Swapping side chains on a nanobody against a bacterial ATPase

The starting design is a 119-residue nanobody modelled against a bacterial ATPase, or possibly one domain of it. All structures and binding effects here come from computation, and none is measured. Numbering runs sequentially along each chain, without an antibody scheme.

Target: MEKIYIIGDIHTVSVFRLSGVEGVVSTADNALSKLEEIIVKRDAGIVLMTNDLAADLQARIREINLSMPSPVVIEIPAIDDTGGFRKSAMNYISEALGISL

Starting design: QVQLQESGGGLVQAGGSLRLSCAASGSTSGIVNSGWYRQAPGKLRELVAAILSAGGTSYADSVKGRFTISRDNAKNTVYLQMNSLKAEDTAVYYCNARVLVGAGLEPYWGQGTQVTVSS

A model of the two together, with the target as the first chain:
């Protein structure tokens, strides 16, 4: 079984950790190195990245997604606390992947 | 549980074409990606082509421009169109699907279908 990782800010990572997703807290300055560390481990099936951290990495993300079936790198919005209703981490994942759970 | 059934393999002359099919059954809504791998005698299994549920595709360099992966969602079937076949394409071709299960991905494999390209 391959792991799901999330690279994001501490708030977003904390929410995803509650669902058993491997959390990697990062800033824009070290997002590339965190992504590469995960890839070298060869245990990732999915790597989630918040949009702000993925912004400067588009060429590398495209290269990863086109060259191998694993990992799949998916961009998601960071979790914000706007009140009301929140989706579960797994709902964010299923929506990003275009699948129904 | 997902079950994968491959079909469409066979013997073909170099320069010819074949279309492989991979029908998925069971809990197919959780499939994240599907793909075709191949293994020739004495070699490691290698990726040939992959397709994401969202539609993105990727190919091994050795097959780019000759092979096309596609999906029919109504039939839960993934296809590999193989054109301009070469002797080096001779292998057992395996269908793969990876399914989101909890916070991880579980791979599923078909039984394989033989493709033999004669010169």
């Amino acid at each position: 079984m391959e792991k799901i990782y999330i690279i994001g800010d501490i708030h977003t990572v904390s929410v995803f950790r509650l669902s058993g997703v491997e959390g990697v807290v990062s800033t824009a300055d070290n997002a590339l190195s965190k992504l590469e560390e995960i890839i070298v481990k060869r245990d990732a099936g999915i790597v989630l990245m918040t949009n702000d951290l993925a912004a400067d990495l588009q060429a590398r993300i495209r290269e990863i997604n086109l060259s191998m079936p694993s990992p799949v790198v998916i961009e998601i919005p960071a979790i914000d606390d706007t009140g009301g209703f929140r989706k579960s981490a797994m709902n964010y994942i299923s929506e990003a992947l275009g699948i129904s759970l | 549980q997902v079950q994968l059934q491959e079909s469409g393999g066979g013997l073909v002359q170099a320069g010819g074409s074949l279309r492989l099919s991979c029908a998925a059954s069971g809990s197919t809504s959780g499939i994240v990606n599907s793909g075709w791998y191949r293994q020739a005698p004495g070699k490691l299994r290698e990726l040939v082509a992959a397709i994401l549920s969202a539609g993105g595709t990727s190919y091994a360099d050795s097959v780019k421009g000759r092979f096309t992966i596609s999906r029919d969602n109504a039939k839960n079937t993934v296809y590999l169109q193989m054109n301009s076949l070469k002797a080096e394409d001779t292998a057992v071709y395996y269908c793969n699907a990876r399914v989101l299960v909890g916070a991880g991905l579980e791979p599923y494999w078909g039984q394989g279908t033989q493709v033999t390209v004669s010169s």

The binder's CDR3 lies across the target's N-terminal region. Arg98 forms a salt bridge with target Glu2, while Leu105 pairs backbones with Glu2 and rests against Gly45 and Ile46. Leu100 meets target Met90, Ile99 and Leu101. In CDR1, Val32 touches target Leu97 and Asn33 hydrogen-bonds to the backbone of Pro69. CDR2 and the framework cover target Leu66, Pro69 and Val72.

The first design, V32L/N33L in CDR1, is predicted to bind much more tightly and becomes the running best. Leu32 keeps target Leu97 and adds Ile46 and Ile99. Leu33 trades the asparagine's hydrogen bond for contact with target Ile46, Val72 and Ile74. The pose shifts, bringing framework Tyr37 onto target Pro69 and Glu46 onto Leu66, while some earlier contacts lapse. Covering this hydrophobic surface probably drives the gain, though neither swap can claim it alone.

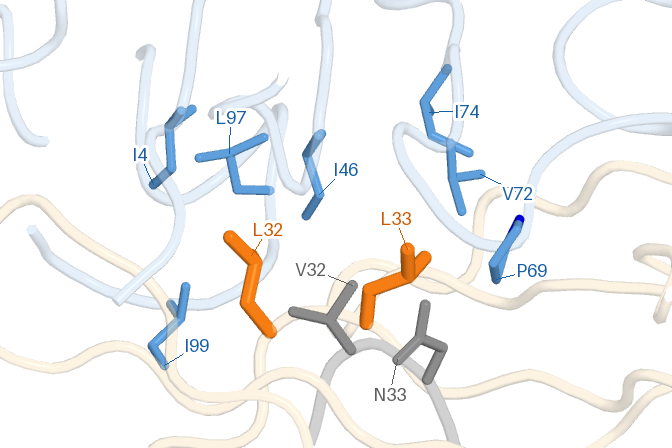
V32L/N33L near target Ile46, Val72, Ile74, Leu97 and Ile99, with old side chains gray, new ones orange and target residues blue. Only one of the repeated predictions is pictured each time, with dashes for its possible hydrogen bonds; the discussion ignores those that don't recur across predictions.

With R98M in CDR3, predicted affinity is much lower. In the running best, Arg98 bridges to target Glu2, hydrogen-bonds to the backbones of Gly45 and Pro69, and lies against Gly45 and Ile46. The variant cannot be placed reliably. Methionine offers a long, greasy chain but no charge or donors, so the arginine's polar end seems to matter.

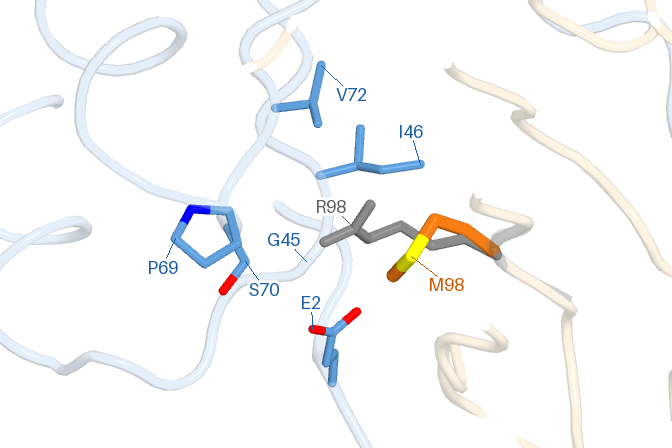
R98M laid onto the earlier design's pose, near target Glu2, Gly45, Ile46 and Pro69.

L33I/S53A/A54G, spanning CDR1 and CDR2, comes out far behind in the prediction. Leu33 had covered three hydrophobic strand residues, Ser53 had bonded to the target backbone at Leu97 and Gly98, and Ala54 had both bonded to and touched Leu97. No dependable pose remains. Isoleucine branches closer to the backbone and glycine loosens a loop, but this design cannot separate the three effects.

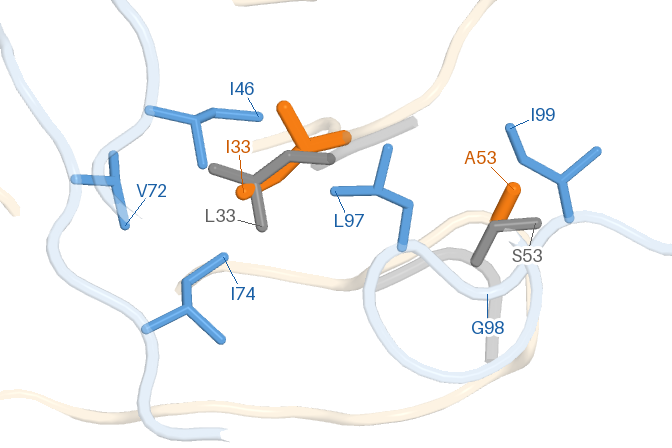
L33I and S53A near target Ile46, Val72, Ile74, Leu97 and Gly98.

For A54Y/R98K, the predicted effect is strongly negative, and the binder's position becomes uncertain. Tyrosine may crowd the spot where Ala54 sits against target Leu97. Lysine keeps the charge but is less able than arginine to bond several partners at once. Either could be responsible.

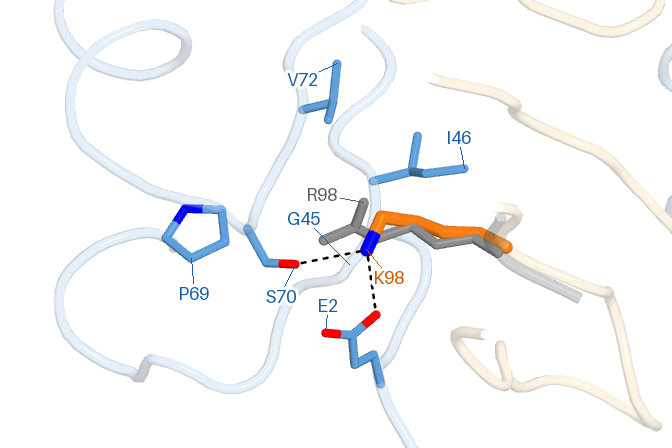
R98K near target Glu2, Gly45, Pro69 and Ser70.

L100F in CDR3 is predicted to bind more weakly. The phenylalanine keeps leucine's contacts with target Ile99 and Leu101 and also reaches Ile4. That looks like a reasonable hydrophobic match, so the contacts do not explain the loss.

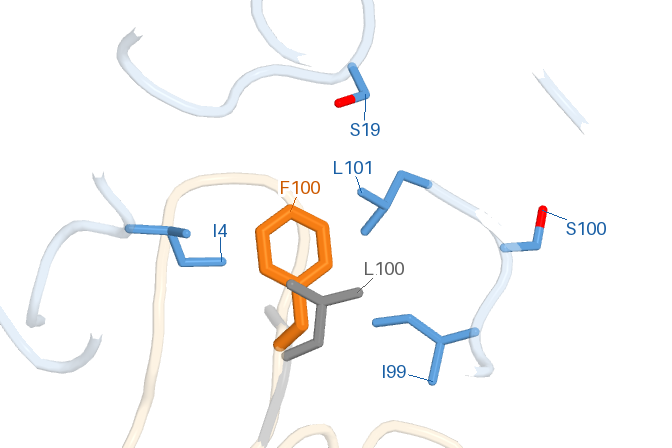
L100F near target Ile4, Ile99 and Leu101.

With S53A alone, the modelled interface improves, making this the running best. Ala53 still rests against target Gly98, although the serine's hydrogen bonds to the Leu97 and Gly98 backbones are gone. Perhaps burying the hydroxyl costs more than it returns. The result also points toward L33I, A54G or the combination as the trouble in the earlier triple swap.

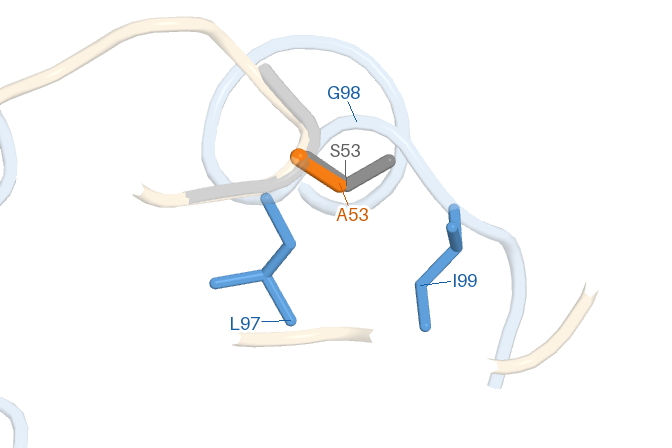
S53A near target Leu97, Gly98 and Ile99.

L105N in CDR3 gives a much lower predicted affinity. Leu105 pairs its backbone with target Glu2 and tucks its side chain among Glu2, Ile4, Gly45 and Ile46. With asparagine there, no convincing complex emerges. The backbone could in principle still bond, so the likely problem is a polar amide facing two isoleucines.

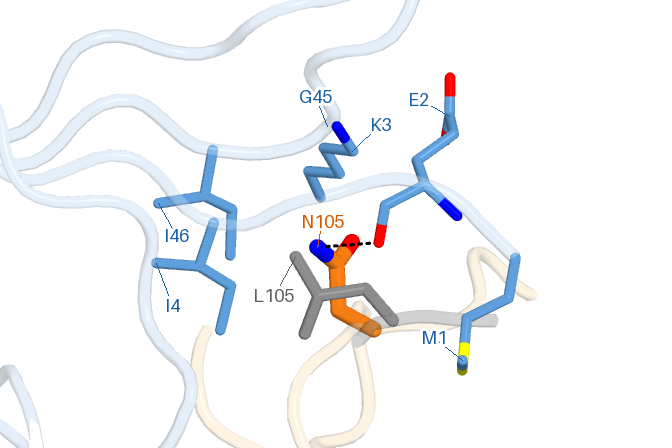
L105N near target Glu2, Ile4, Gly45 and Ile46.

Under R98N, the modelled interface deteriorates sharply, and the pose is unresolved. Asparagine can donate hydrogen bonds, but it is neutral and probably too short to span target Glu2, Gly45 and Pro69. Together with methionine, it suggests that neither length nor polarity is enough by itself.

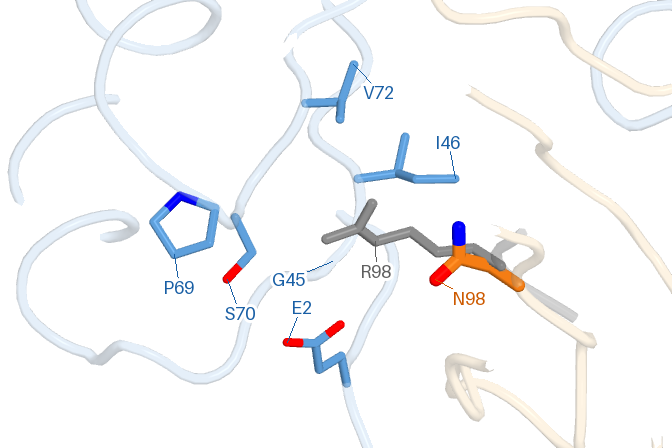
R98N near target Glu2, Gly45, Ile46 and Pro69.

L32G is predicted to bind far more weakly. Glycine removes the CDR1 side chain that joins target Ile46, Leu97 and Ile99, and the binder no longer docks reliably. It presumably leaves a hydrophobic gap and makes the loop more flexible too.

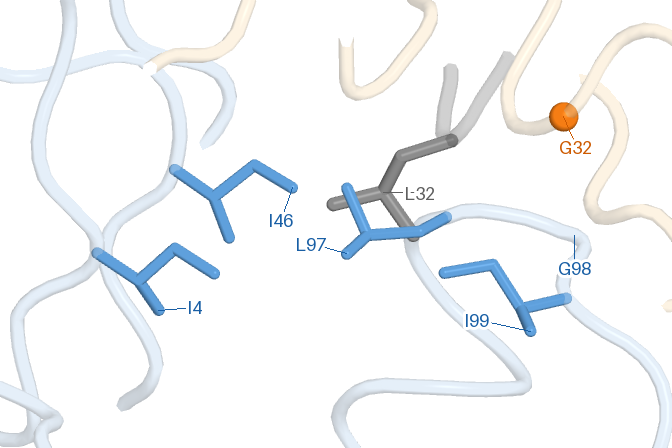
L32G near target Ile46, Leu97 and Ile99.

The CDR3 combination L100I/A103G/L105F lands far behind in the prediction, with no trustworthy pose. It disturbs Leu100 against target Ile99 and Leu101, Ala103 against Gly20, and Leu105 beside the first strand. Both leucine replacements are hydrophobic, so shape or added loop flexibility may be at fault, but no single swap can be blamed.

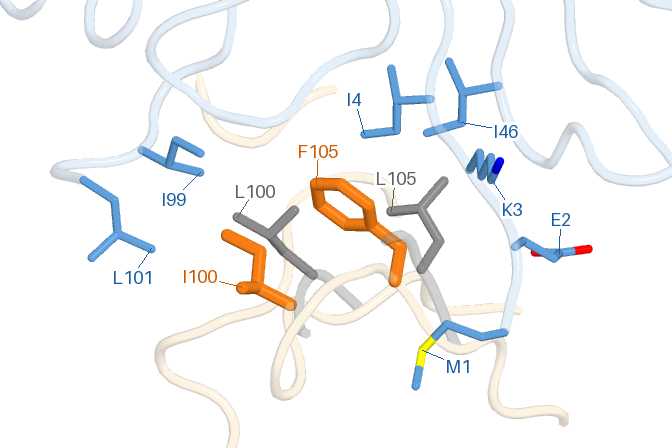
L105F and L100I near target Glu2, Ile4, Ile46, Ile99 and Leu101.

For L100W, predicted affinity is higher, and the swap joins the running best. Tryptophan keeps target Leu101, gives up Ile99 and gains Ile4. Nearby, binder Glu106 picks up target Met1, while Ala103 leaves Gly20. Reaching Ile4 cannot be the whole explanation, since phenylalanine does that too. The broader indole may simply fit this spot better.

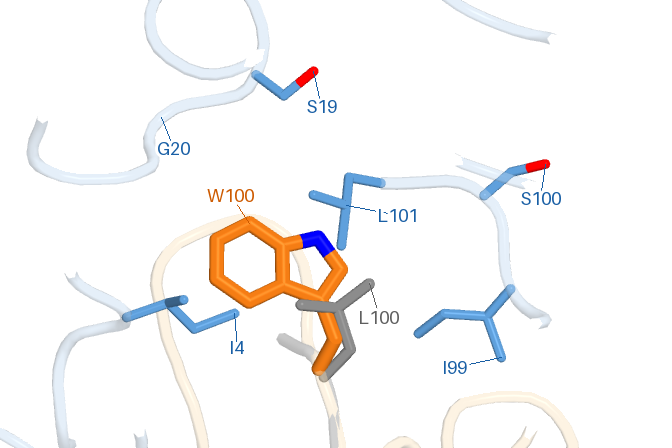
L100W near target Ile4, Ile99 and Leu101.

W100R has a strongly negative predicted effect. Arginine still touches target Ile4 and adds a hydrogen bond to the Ser19 backbone, but it loses Leu101. One new bond apparently does not pay for replacing a broad ring with a charge in mostly nonpolar surroundings.

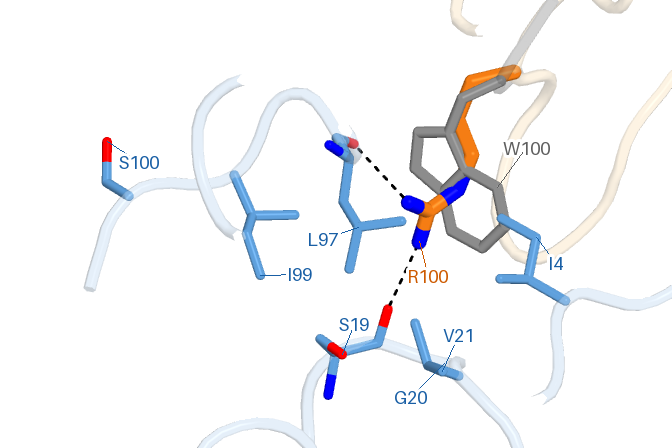
W100R near target Ile4, Ser19, Gly20 and Ile99.

L52I/A54G/V101E comes out behind in the prediction. In CDR2, Ile52 keeps the leucine's contact with target Ile74, while Gly54 keeps the backbone bond to Leu97 but loses alanine's packing there. In CDR3, Glu101 only grazes target Met1, which valine had covered, and Glu106 loses Met1 as well. These small losses of packing may add up, though their shares are unknown.

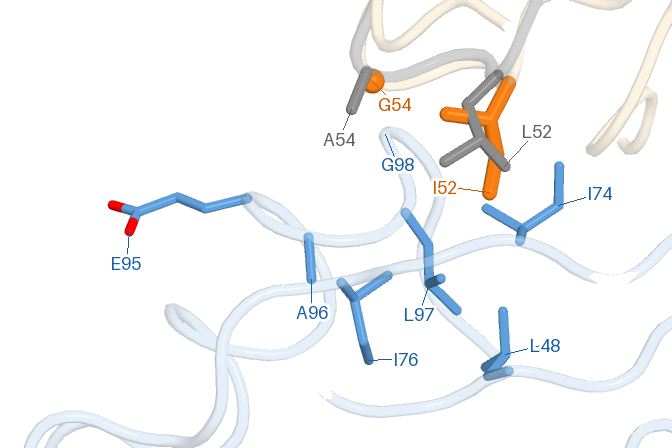
A54G and L52I near target Ile74, Ala96 and Leu97.

S34M/G56R/P107A, one swap in each CDR, is predicted to bind more tightly and takes over as the running best. Gly56 had no lasting contact, whereas Arg56 lies along target Ile76, Pro77 and Ala96 and hydrogen-bonds to the backbones of Glu95 and Ala96. Exposed carbonyls near a helix end are natural partners for arginine. Position 34 stays clear of the target, and Ala107 only brushes Glu2, which proline had pressed against. Binder Arg98 gains a bond to target Ser70, and Glu106 loses Met1. Arg56 is the most plausible contributor, but it is not isolated here.

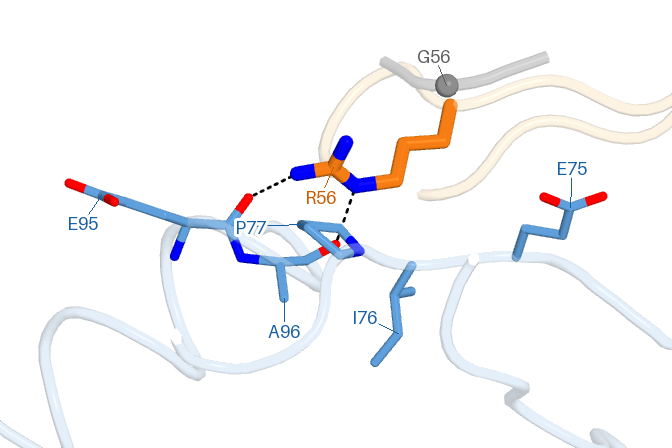
G56R near target Ile76, Pro77, Glu95 and Ala96.

With L52Y, the modelled interface deteriorates substantially. Tyrosine touches target Val72 as well as Ile74, but the pose shifts. Binder Glu46, Leu47 and Ala53 lose their contacts with target Leu66, Val72 and Gly98, respectively. Binder Lys64 also approaches the like-charged target Arg62. New contacts from Tyr59 to Arg62 and Trp100 to Gly20 do not compensate. The ring is probably too bulky to fit without moving the binder.

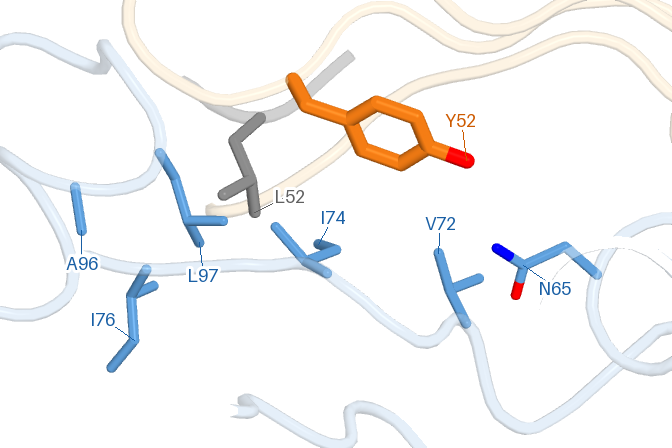
L52Y near target Val72, Ile74 and Ile76.

Predicted affinity is much lower for R56S/G104L. Ser56 touches target Ile74 and bonds to the Glu75 backbone, but all of the arginine's contacts are gone. Leu104 in CDR3 reaches target Met1 and Lys3, where glycine only skimmed Met1 and Glu2. Binder Ala53 regains a backbone bond with target Leu97, and Arg98 loses its packing against Gly45. The result fits a useful role for Arg56, although replacing a loop glycine could also strain CDR3.

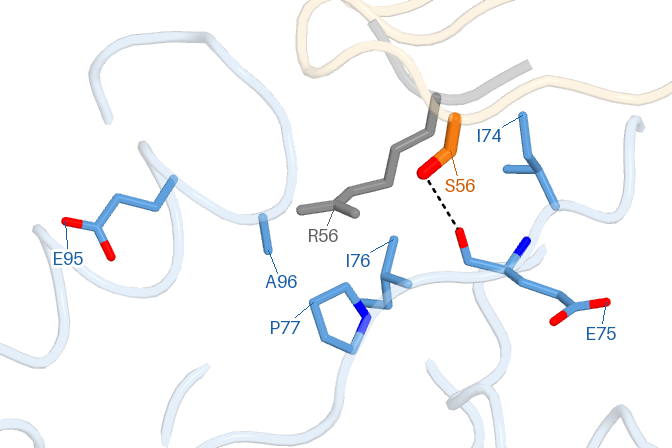
R56S near target Ile74, Glu75, Ile76, Glu95 and Ala96.

The best design overall carries V32L/N33L/S34M/S53A/G56R/L100W/P107A. It has a confidently modelled interface and is predicted to bind much more tightly than the start.

Final design: QVQLQESGGGLVQAGGSLRLSCAASGSTSGILLMGWYRQAPGKLRELVAAILAAGRTSYADSVKGRFTISRDNAKNTVYLQMNSLKAEDTAVYYCNARVWVGAGLEAYWGQGTQVTVSS

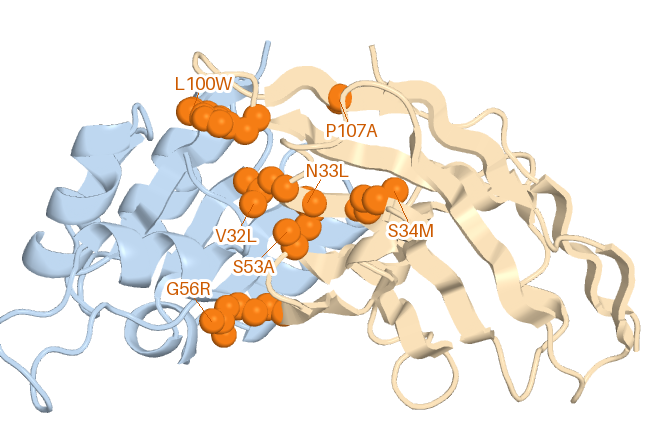
The whole final complex, with the target pale blue, the binder pale orange and side chains that differ from the start as orange spheres.

For this target, the predictions favor hydrophobic coverage of Ile4, Ile46, Val72, Ile74, Leu97 and Ile99. Binder leucines at 32, 33, 52 and 105 supply most of it, with tryptophan at 100 spanning target Ile4 and Leu101. Small alanines at binder 53 and 54 suit the Leu97 and Gly98 segment. The framework contributes too, with Tyr37 and Trp109 against target Pro69 and Asp61 forming a salt bridge with Arg62.

Among polar contacts, the predictions most clearly favor binder Arg98, which ties target Glu2 to nearby backbone groups. Arg56 at the helix end is also favored, on less direct evidence. Avoid replacing Arg98, stripping the side chain from 32, putting a polar amide at 105 or a charge at 100, and enlarging 52 to tyrosine. Extra contacts alone are a poor guide, as phenylalanine at 100 and tyrosine at 52 both touch more of the target yet lower the predicted affinity.